The starting design was a 72-residue minibinder that laid two helices across a loop-rich surface of its target, a lipocalin/cytosolic fatty-acid binding domain-containing protein from Trichonephila clavata.

Target sequence: MNTFVKDLDFERYSGKWYVVAQNKYHFMKAVKCQRVTYTPKGIGMAYSYNISKEDENDYPEMNGTIKTEGRNRGEFVIRLNHLPWSRIHYRVMHTDYKSVAVEYTCIDGAISPLATISILLRHKIQWQRLDHGIAPYNLTSLLTPELRKFVKLIKHTECTNEEE

Starting binder: MKTKKELIKSIKIYNFYKDVSQSSLNSYEDELKKYPDSGENIYRIYHIDFRKEFIKQVKKRLKKVKKELKKL

Predicted structure:
């Protein structure tokens, strides 16, 4: 992974993001309404992740932390509170902080041969086609045609626990 | 020491991880049958193997948390 943000500004990156598209071989297949809230905390961020199953809307909030791994700037590890045996390698590949982010995750110690790319927006938007969704954000070169065939759209209709 | 409320929340989270992973595992197994010659099958096989072990670990923790809850 040769394109990622080395000096991520945690304050500017903090807050809510909606996952609008994601690698179809992502660990959390068959889910909808994925959103994450980042909160600055020391040399990293606190991580709060909310999702629904496609046929259910009442799921628990899942919490964890994102911290640098040693002295490698821009390379982080996510640790989920309930999955202490798993380490998830994390990088922000691209962001303008105010509208879009592209994230990379890979579960350590697992046999997952694909990088798991996620596209996040500050606003909840249901994309209809990936190529139309990414164009306004200048992501066309980052998401090559080969990569795009592995990316699916995440549903954001009929979501509970959102901005009440 | 965890509270009753924290144990109930943990059970809900572990059940969610178990259910989503089982659903994904079943889906990948179906895709292998439907597309026996697909070049993507190496990824599906990896996920099947990974999820079998992951579900095993989640079930182990779920059993432990349920046992702790009964003591309260």
């Amino acid at each position: 992974m040769n394109t990622f943000v080395k000096d991520l500004d945690f304050e500017r990156y903090s807050g809510k993001w909606y996952v609008v598209a994601q690698n179809k071989y992502h660990f959390m297949k068959a889910v909808k309404c994925q959103r994450v809230t980042y909160t600055p905390k020391g040399i990293g961020m606190a991580y709060s992740y909310n999702i629904s199953k496609e046929d259910e809307n009442d799921y628990p909030e899942m919490n964890g932390t994102i911290k640098t791994e040693g002295r490698n700037r821009g390379e982080f590890v996510i640790r989920l509170n309930h999955l202490p045996w798993s380490r998830i390698h994390y990088r922000v590949m691209h962001t303008d902080y105010k509208s879009v982010a592209v994230e990379y995750t890979c579960i350590d110690g697992a046999i997952s041969p694909l990088a798991t790319i996620s596209i996040l927006l500050r606003h909840k938007i249901q994309w209809q086609r990936l190529d139309h969704g990414i164009a306004p954000y200048n992501l066309t070169s980052l998401l090559t045609p080969e990569l795009r065939k592995f990316v699916k759209l995440i549903k954001h209709t009929e979501c509970t626990n959102e901005e009440e | 020491m965890k509270t009753k409320k924290e144990l109930i929340k943990s059970i809900k989270i572990y059940n969610f991880y178990k259910d989503v992973s089982q659903s994904s595992l079943n889906s990948y197994e179906d895709e292998l049958k439907k597309y026996p010659d697909s070049g993507e099958n190496i990824y599906r096989i990896y996920h099947i193997d990974f999820r079998k072990e992951f579900i095993k670990q989640v079930k182990k923790r779920l059993k432990k948390v349920k046992k702790e809850l009964k003591k309260l």

Nothing here was measured: the structures are predictions, and each effect on binding reflects how favorably a model judged the interface.

On the binder's first helix, Ile13, Phe16, Tyr17 and Val20 covered a largely nonpolar patch around the target's Met28 and Met62, with salt bridges at the edges. The second helix ran from the target's Tyr25 past Phe27 to Trp85. Each step altered the best binder so far, called the working design.

## Step 1: Lys12Asn and Arg51Trp

Lys12Asn with Arg51Trp lowered predicted affinity. Lys12 had formed a salt bridge with the target's Asp58 and rested on its Pro60, whereas the shorter, neutral asparagine held no lasting contact. On the second helix, tryptophan still touched the target's Phe27 but lacked arginine's hydrogen bonds to the backbone of His26 and Phe27. Either change could have been responsible, and both were dropped.

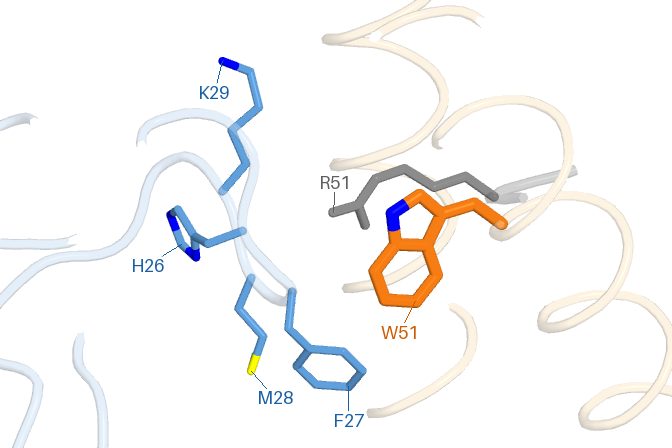
Arg51Trp beside target residues His26 to Lys29, with the old side chain in gray, the new one in orange and the target's residues in blue. Here and below, any dashes link polar atoms that lie close in one sampled model; the text counts only contacts that most of the models share.

## Step 2: Phe16Trp and Glu31Tyr

Predicted affinity was lower with Phe16Trp and Glu31Tyr. The larger ring at 16 stayed against the target's Met28, Ile51 and Met62, trading Lys53 for Tyr59 and Pro60. Tyr31 found no steady partner, so glutamate's salt bridge to the target's Lys29 was gone. The missing charge pair is a plausible cause, though the bulkier ring may also have fitted less well.

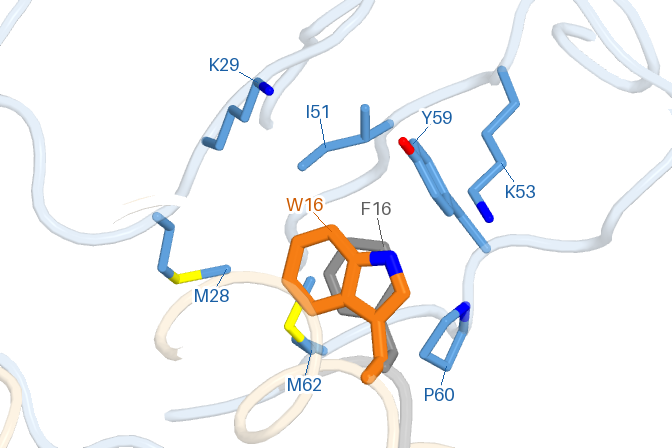
Phe16Trp among the target's Met28, Ile51, Lys53, Tyr59, Pro60 and Met62.

## Step 3: Arg51Val

Arg51Val on its own gave higher predicted affinity. Valine kept the contact with the target's Phe27 while giving up arginine's backbone hydrogen bonds. Meanwhile, on the first helix, Tyr17 gained a hydrogen bond to the target's Tyr49, and Ser24 gained one to the backbone of Phe27.

A compact nonpolar side chain may have let the binder settle more closely around this loop, something the bulky tryptophan of step 1 would not offer. Val51 became part of the working design.

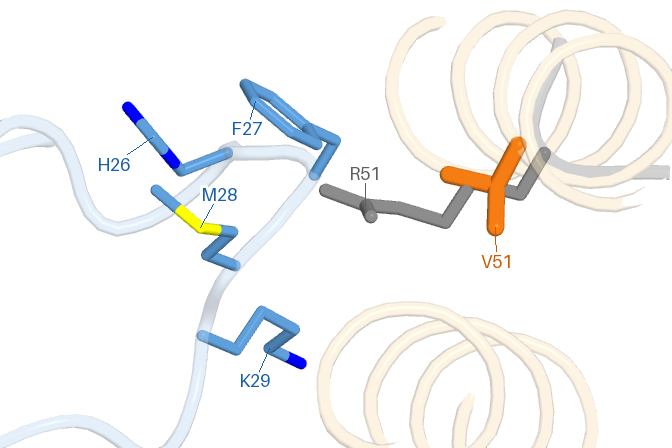
Arg51Val next to the target's His26, Phe27, Met28 and Lys29.

## Step 4: Ser27Ala and Glu31Arg

Combining Ser27Ala with Glu31Arg brought predicted affinity down. Both binder positions had engaged the target's Lys29. Alanine still touched it but had no hydroxyl for a hydrogen bond, and arginine replaced the salt bridge with a like charge that made no stable contact. Stripping the lysine of its polar partners probably hurt, although the pair does not show which loss mattered more.

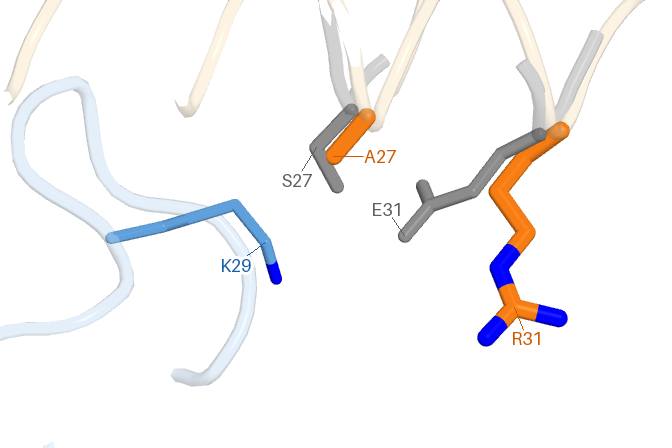
Ser27Ala and Glu31Arg near the target's Lys29.

## Step 5: Ser24Glu and Val58Ile

With Ser24Glu and Val58Ile, predicted affinity fell sharply. The binder's small Ser24 had hydrogen-bonded to the target backbone at Phe27 and Lys29, while glutamate only grazed His26. Ile58 met the target's Trp85 just as valine had. The contacts point toward position 24, where a long, charged side chain seemed unable to tuck against the loop, but that change was not tested alone.

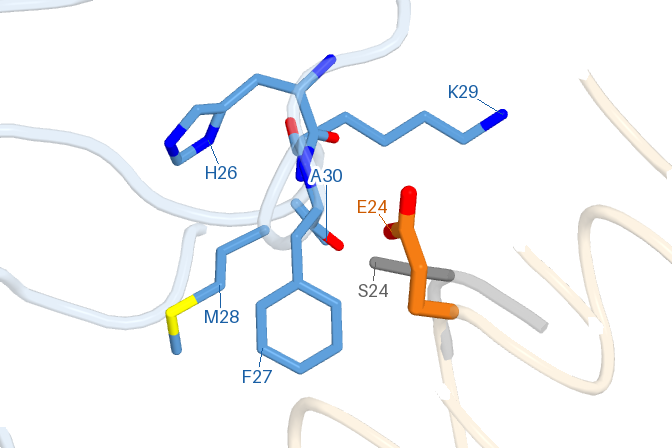
Ser24Glu alongside the target loop from His26 to Ala30.

## Step 6: Lys12Val and Tyr28Gln

Lys12Val plus Tyr28Gln left predicted affinity lower. Lys12 by now only brushed the target's Asp58, and valine leaned on Pro60 instead. Tyr28 had lain against the target's Tyr25 and Lys29 and hydrogen-bonded to the backbone of His26; glutamine retained only the Tyr25 contact. The binder's Ser24 also lost its hold on the loop, suggesting that the aromatic ring had helped support this region.

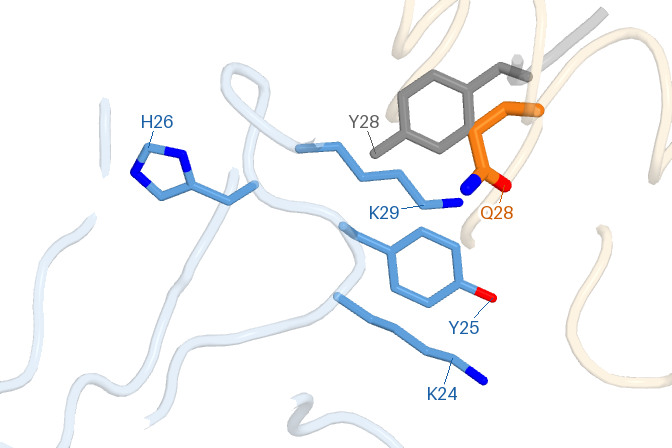
Tyr28Gln with the target's Lys24, Tyr25, His26 and Lys29.

## Step 7: Tyr14Gln and Ser27Tyr

A large drop in predicted affinity followed Tyr14Gln and Ser27Tyr. Gln14 preserved the hydrogen bond to the backbone of the target's His82, but not the ring's close contact with that residue. Tyr27 touched the target's Lys29 without serine's hydrogen bond, and the binder's Glu31 lost its salt bridge there. The first helix was thus disturbed toward both ends, and the cost cannot be assigned to one change.

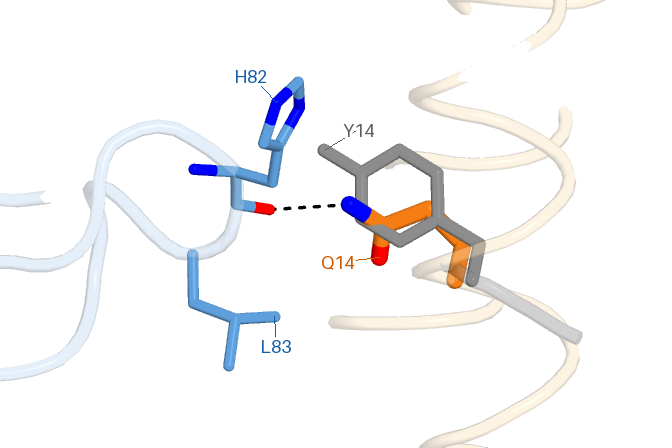
Tyr14Gln beside the target's His82 and Leu83.

## Step 8: Phe54Gln

Phe54Gln left predicted affinity about the same. Phenylalanine had nestled among the target's Phe27, Leu83 and Trp85, while glutamine made a hydrogen bond to Trp85. That bond, along with small rearrangements elsewhere, may have offset the lost nonpolar surface. With no clear gain, the working design kept Phe54.

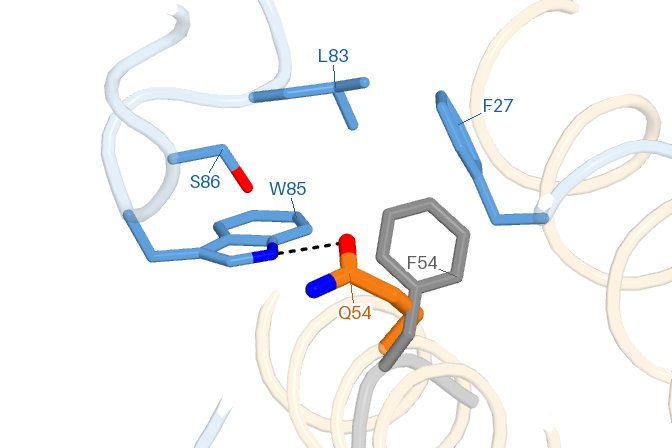
Phe54Gln near the target's Phe27, Leu83, Trp85 and Ser86.

## Step 9: Arg44Asn

The single change Arg44Asn reduced predicted affinity. Arginine had both lain against the target's Tyr25 and hydrogen-bonded to it, but asparagine scarcely reached it. The binder's neighboring Tyr43 and His47 also lost contacts, with the target's Phe150 and His26 respectively. Being polar was apparently not enough here, as the side chain also needed length.

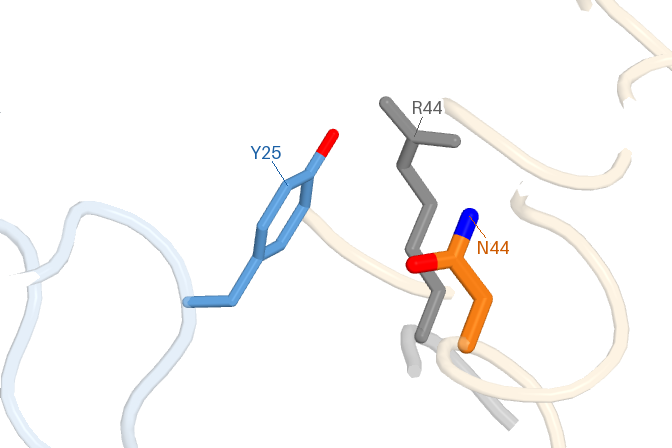
Arg44Asn and the target's Tyr25.

## Step 10: Val20Asp

Predicted affinity was far lower after Val20Asp. Valine had made a simple nonpolar contact with the target's Met28. Aspartate stayed there and added a salt bridge to Lys53 and a hydrogen bond to the backbone of Lys29, but the binder's Asp19 lost its own bridge to Lys53, and Tyr17 lost its bond to the target's Tyr49.

The new salt bridge therefore only replaced an existing one. Shedding water from a carboxylate beside methionine probably cost more than the new bonds returned.

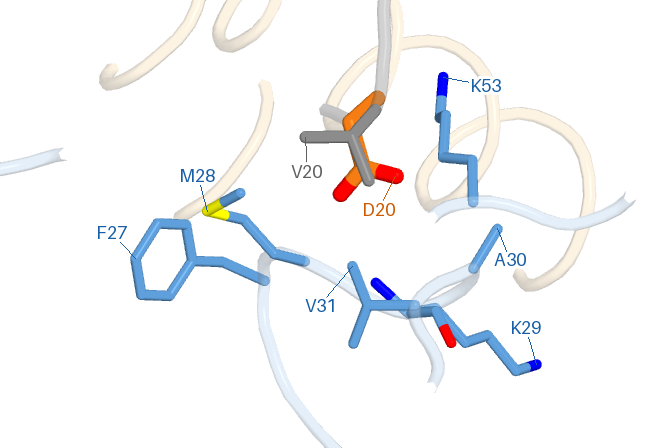
Val20Asp with target residues Phe27 to Val31 and Lys53.

## Step 11: Phe50Ala

Phe50Ala resulted in lower predicted affinity. The binder's phenyl ring had spanned the target's Phe27 and Ile107, and alanine reached only Phe27. Cutting the ring back to a methyl group likely left a gap between these hydrophobic residues.

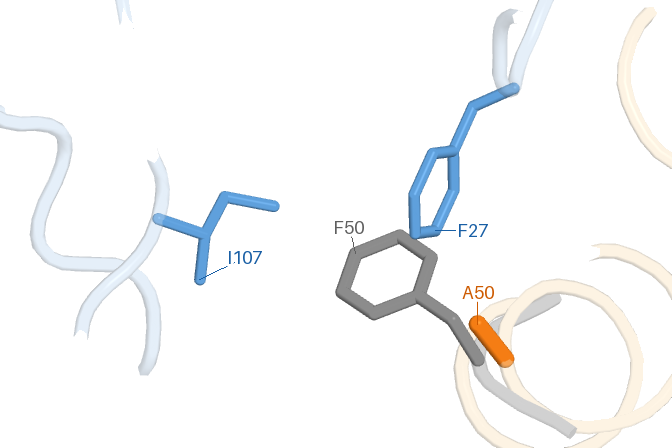
Phe50Ala by the target's Phe27 and Ile107.

## Step 12: Ser24Tyr and Arg61Trp

Ser24Tyr together with Arg61Trp lowered predicted affinity steeply. Tyrosine spread over the target's Tyr25, His26, Phe27 and Lys29, but made none of serine's backbone hydrogen bonds. Trp61 met the same target residues as arginine, Pro84 and Trp85. As in step 5, a larger residue at 24 may have kept the helix from seating properly, though the partner change could have contributed.

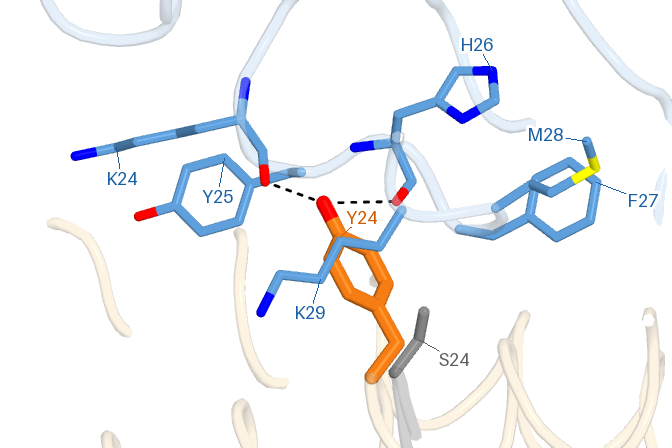
Ser24Tyr against the target loop from Lys24 to Lys29.

## Step 13: Ser27Glu

Predicted affinity was essentially unchanged by Ser27Glu. Glutamate stayed against the target's Lys29, losing serine's hydrogen bond and forming no salt bridge. That bond thus looked dispensable, at least with an acidic replacement, which makes it a weaker explanation for steps 4 and 7. Ser27 remained in the working design.

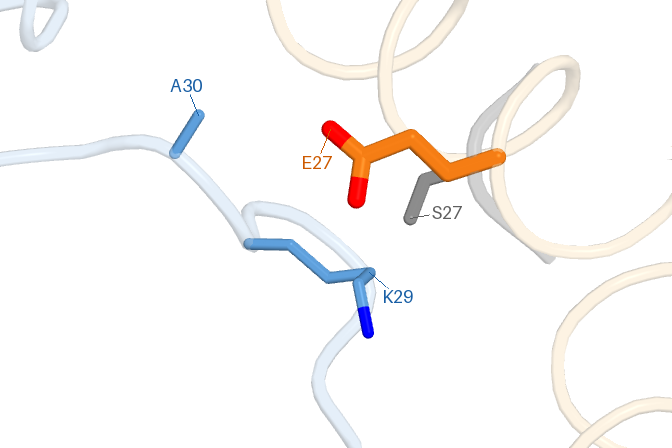
Ser27Glu next to the target's Lys29 and Ala30.

## Step 14: Tyr17Ile and Val20Gln

Tyr17Ile and Val20Gln together had lower predicted affinity. Isoleucine maintained contact with the target's Met28, Met62 and Leu83 but could not hydrogen-bond to Tyr49. Gln20 remained by Met28 and bonded to the backbone of Lys29, while the binder's Ser24 swapped its usual backbone partners for His26. The rearranged bonding evidently did not make up for what was lost.

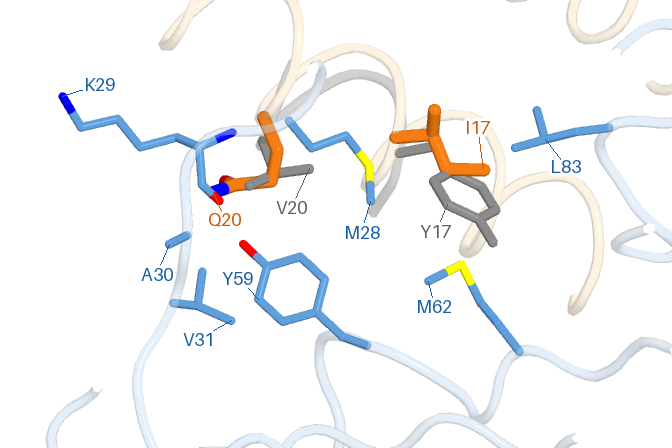
Tyr17Ile and Val20Gln among the target's Met28 to Val31, Tyr59, Met62 and Leu83.

## Step 15: Tyr43Met and Gln57Lys

Predicted affinity rose with Tyr43Met and Gln57Lys. Methionine kept tyrosine's contact with the target's Tyr25 but not with Phe150, which the binder's Glu40 now touched instead. Lys57 lay against the target's Trp85, as glutamine had.

These contacts do little to explain the gain. Flexible methionine might have fitted more easily, and lysine can interact favorably with an aromatic ring, but neither was tested separately. Both entered the working design.

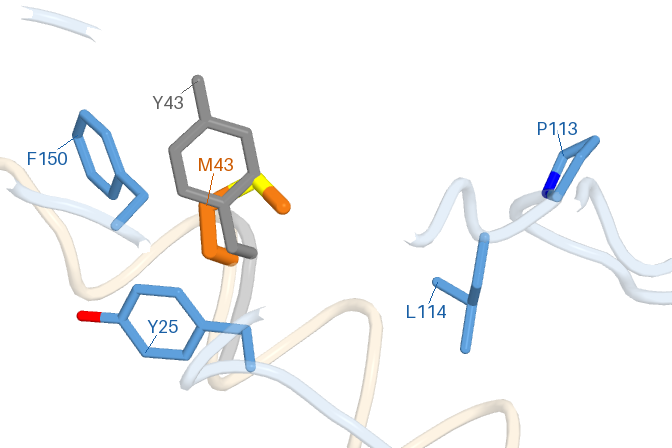
Tyr43Met with the target's Tyr25, Pro113, Leu114 and Phe150.

## Step 16: Ser24Asp and Tyr46Ser

Ser24Asp paired with Tyr46Ser gave much lower predicted affinity. Aspartate hydrogen-bonded to the target backbone from Met28 to Ala30, losing serine's bond to Phe27, and the binder's Tyr17 parted from the target's Tyr49. Ser46 exchanged a ring contact with the target's Ser112 for a hydrogen bond. A charge pressed against the loop may have been costly, as may the missing ring.

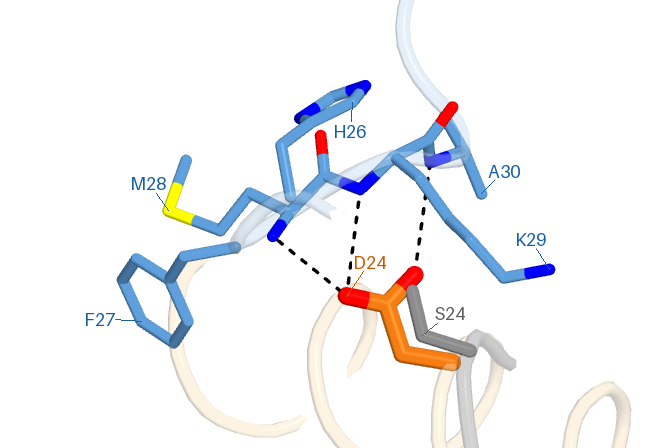
Ser24Asp beside target residues His26 to Ala30.

## Step 17: Lys9Arg and Ser21Val

Lys9Arg and Ser21Val made no clear difference to predicted affinity. Both original residues had been at the fringe of contact. Arginine gained a hydrogen bond to the backbone of the target's Glu61, and valine settled against the target's Phe27, while the binder's Phe54 slipped off the target's Trp85. The additions may have been too minor to count, or were offset, and neither was kept.

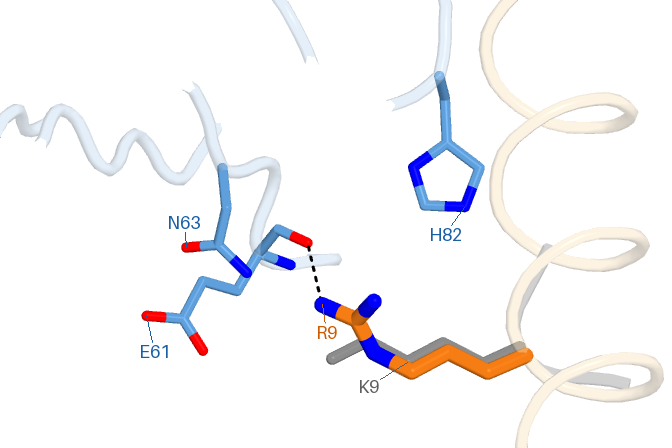
Lys9Arg near the target's Glu61, Asn63 and His82.

## Step 18: Tyr17His

With Tyr17His alone, predicted affinity declined. Histidine still touched the target's Met62 and Leu83, but lost both the Met28 contact and the hydrogen bond to Tyr49. The smaller, more polar ring seemed too short and a poorer match for this hydrophobic patch.

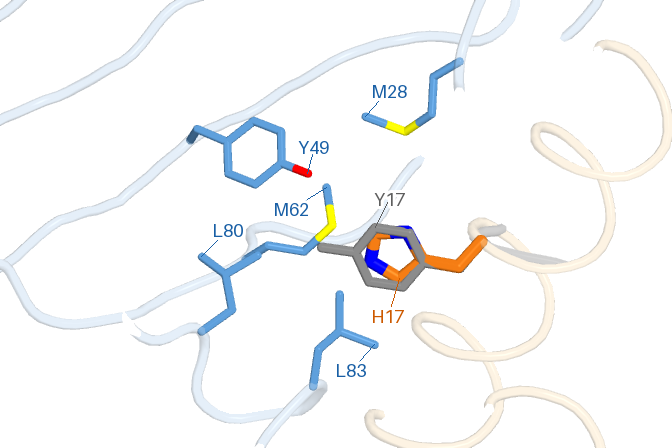
Tyr17His among the target's Met28, Tyr49, Met62, Leu80 and Leu83.

## Step 19: Tyr17Phe

Tyr17Phe produced a binder with lower predicted affinity. Phenylalanine preserved the contacts with the target's Met28, Met62 and Leu83 and lacked only the hydroxyl that had bonded to Tyr49. Since isoleucine and histidine also missed that bond, the hydroxyl probably mattered. The bond was not decisive everywhere, however, as step 8 had lost it without a net penalty.

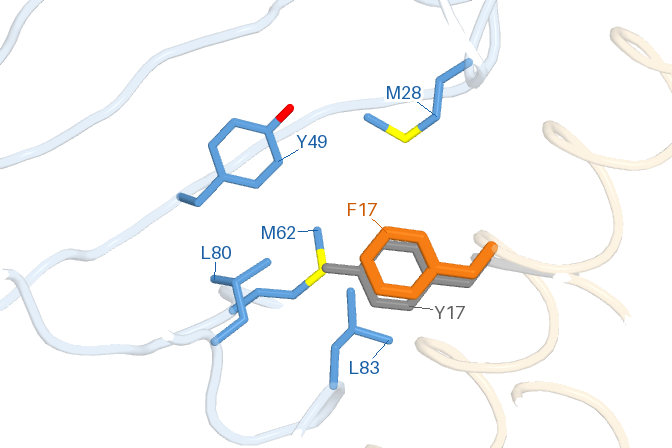
Tyr17Phe with the target's Met28, Tyr49, Met62, Leu80 and Leu83.

## The final design

The best design overall came from step 15 and carried Tyr43Met, Arg51Val and Gln57Lys, all on the second helix. Its predicted affinity was far higher than the starting design's, and its interface was modelled with confidence.

Final binder: MKTKKELIKSIKIYNFYKDVSQSSLNSYEDELKKYPDSGENIMRIYHIDFVKEFIKKVKKRLKKVKKELKKL

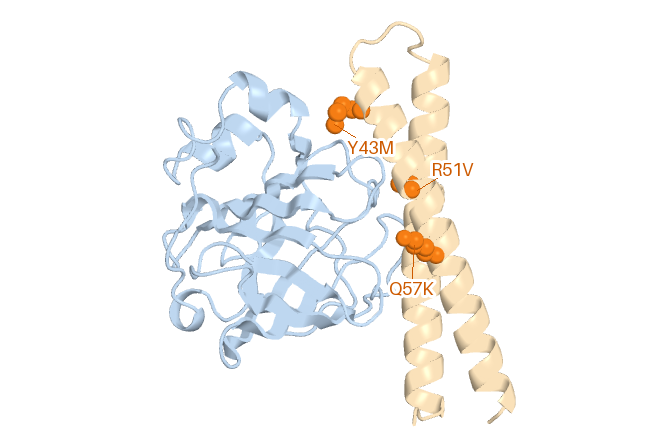
The whole final complex, with the target in pale blue, the binder in pale orange and the side chains that differ from the start as orange spheres.

## What this target wants from a binder

On the first helix, the predictions favor nonpolar cover for the target's Met28 and Met62, with tyrosine at binder position 17 to reach Tyr49 and a small hydrophobic residue at 20. They also favor serine at 24 against the target's loop backbone, aromatic rings at 14, 16 and 28, and glutamate at 31 facing the target's Lys29, although these preferences rest on paired changes.

On the second helix, they favor the long Arg44 beside the target's Tyr25, a large hydrophobic residue at 50 between the target's Phe27 and Ile107, and compact valine at 51. Met43 and Lys57 were favored as a pair, while binder positions 9, 21, 27 and 54 tolerated some variation.

The predictions argue against an acid at 20, bulk or negative charge at 24, and shortening the side chains at 17, 44 or 50. Extra hydrogen bonds did not reliably raise predicted affinity, and a snug fit that preserved the neighboring contacts appeared to matter more.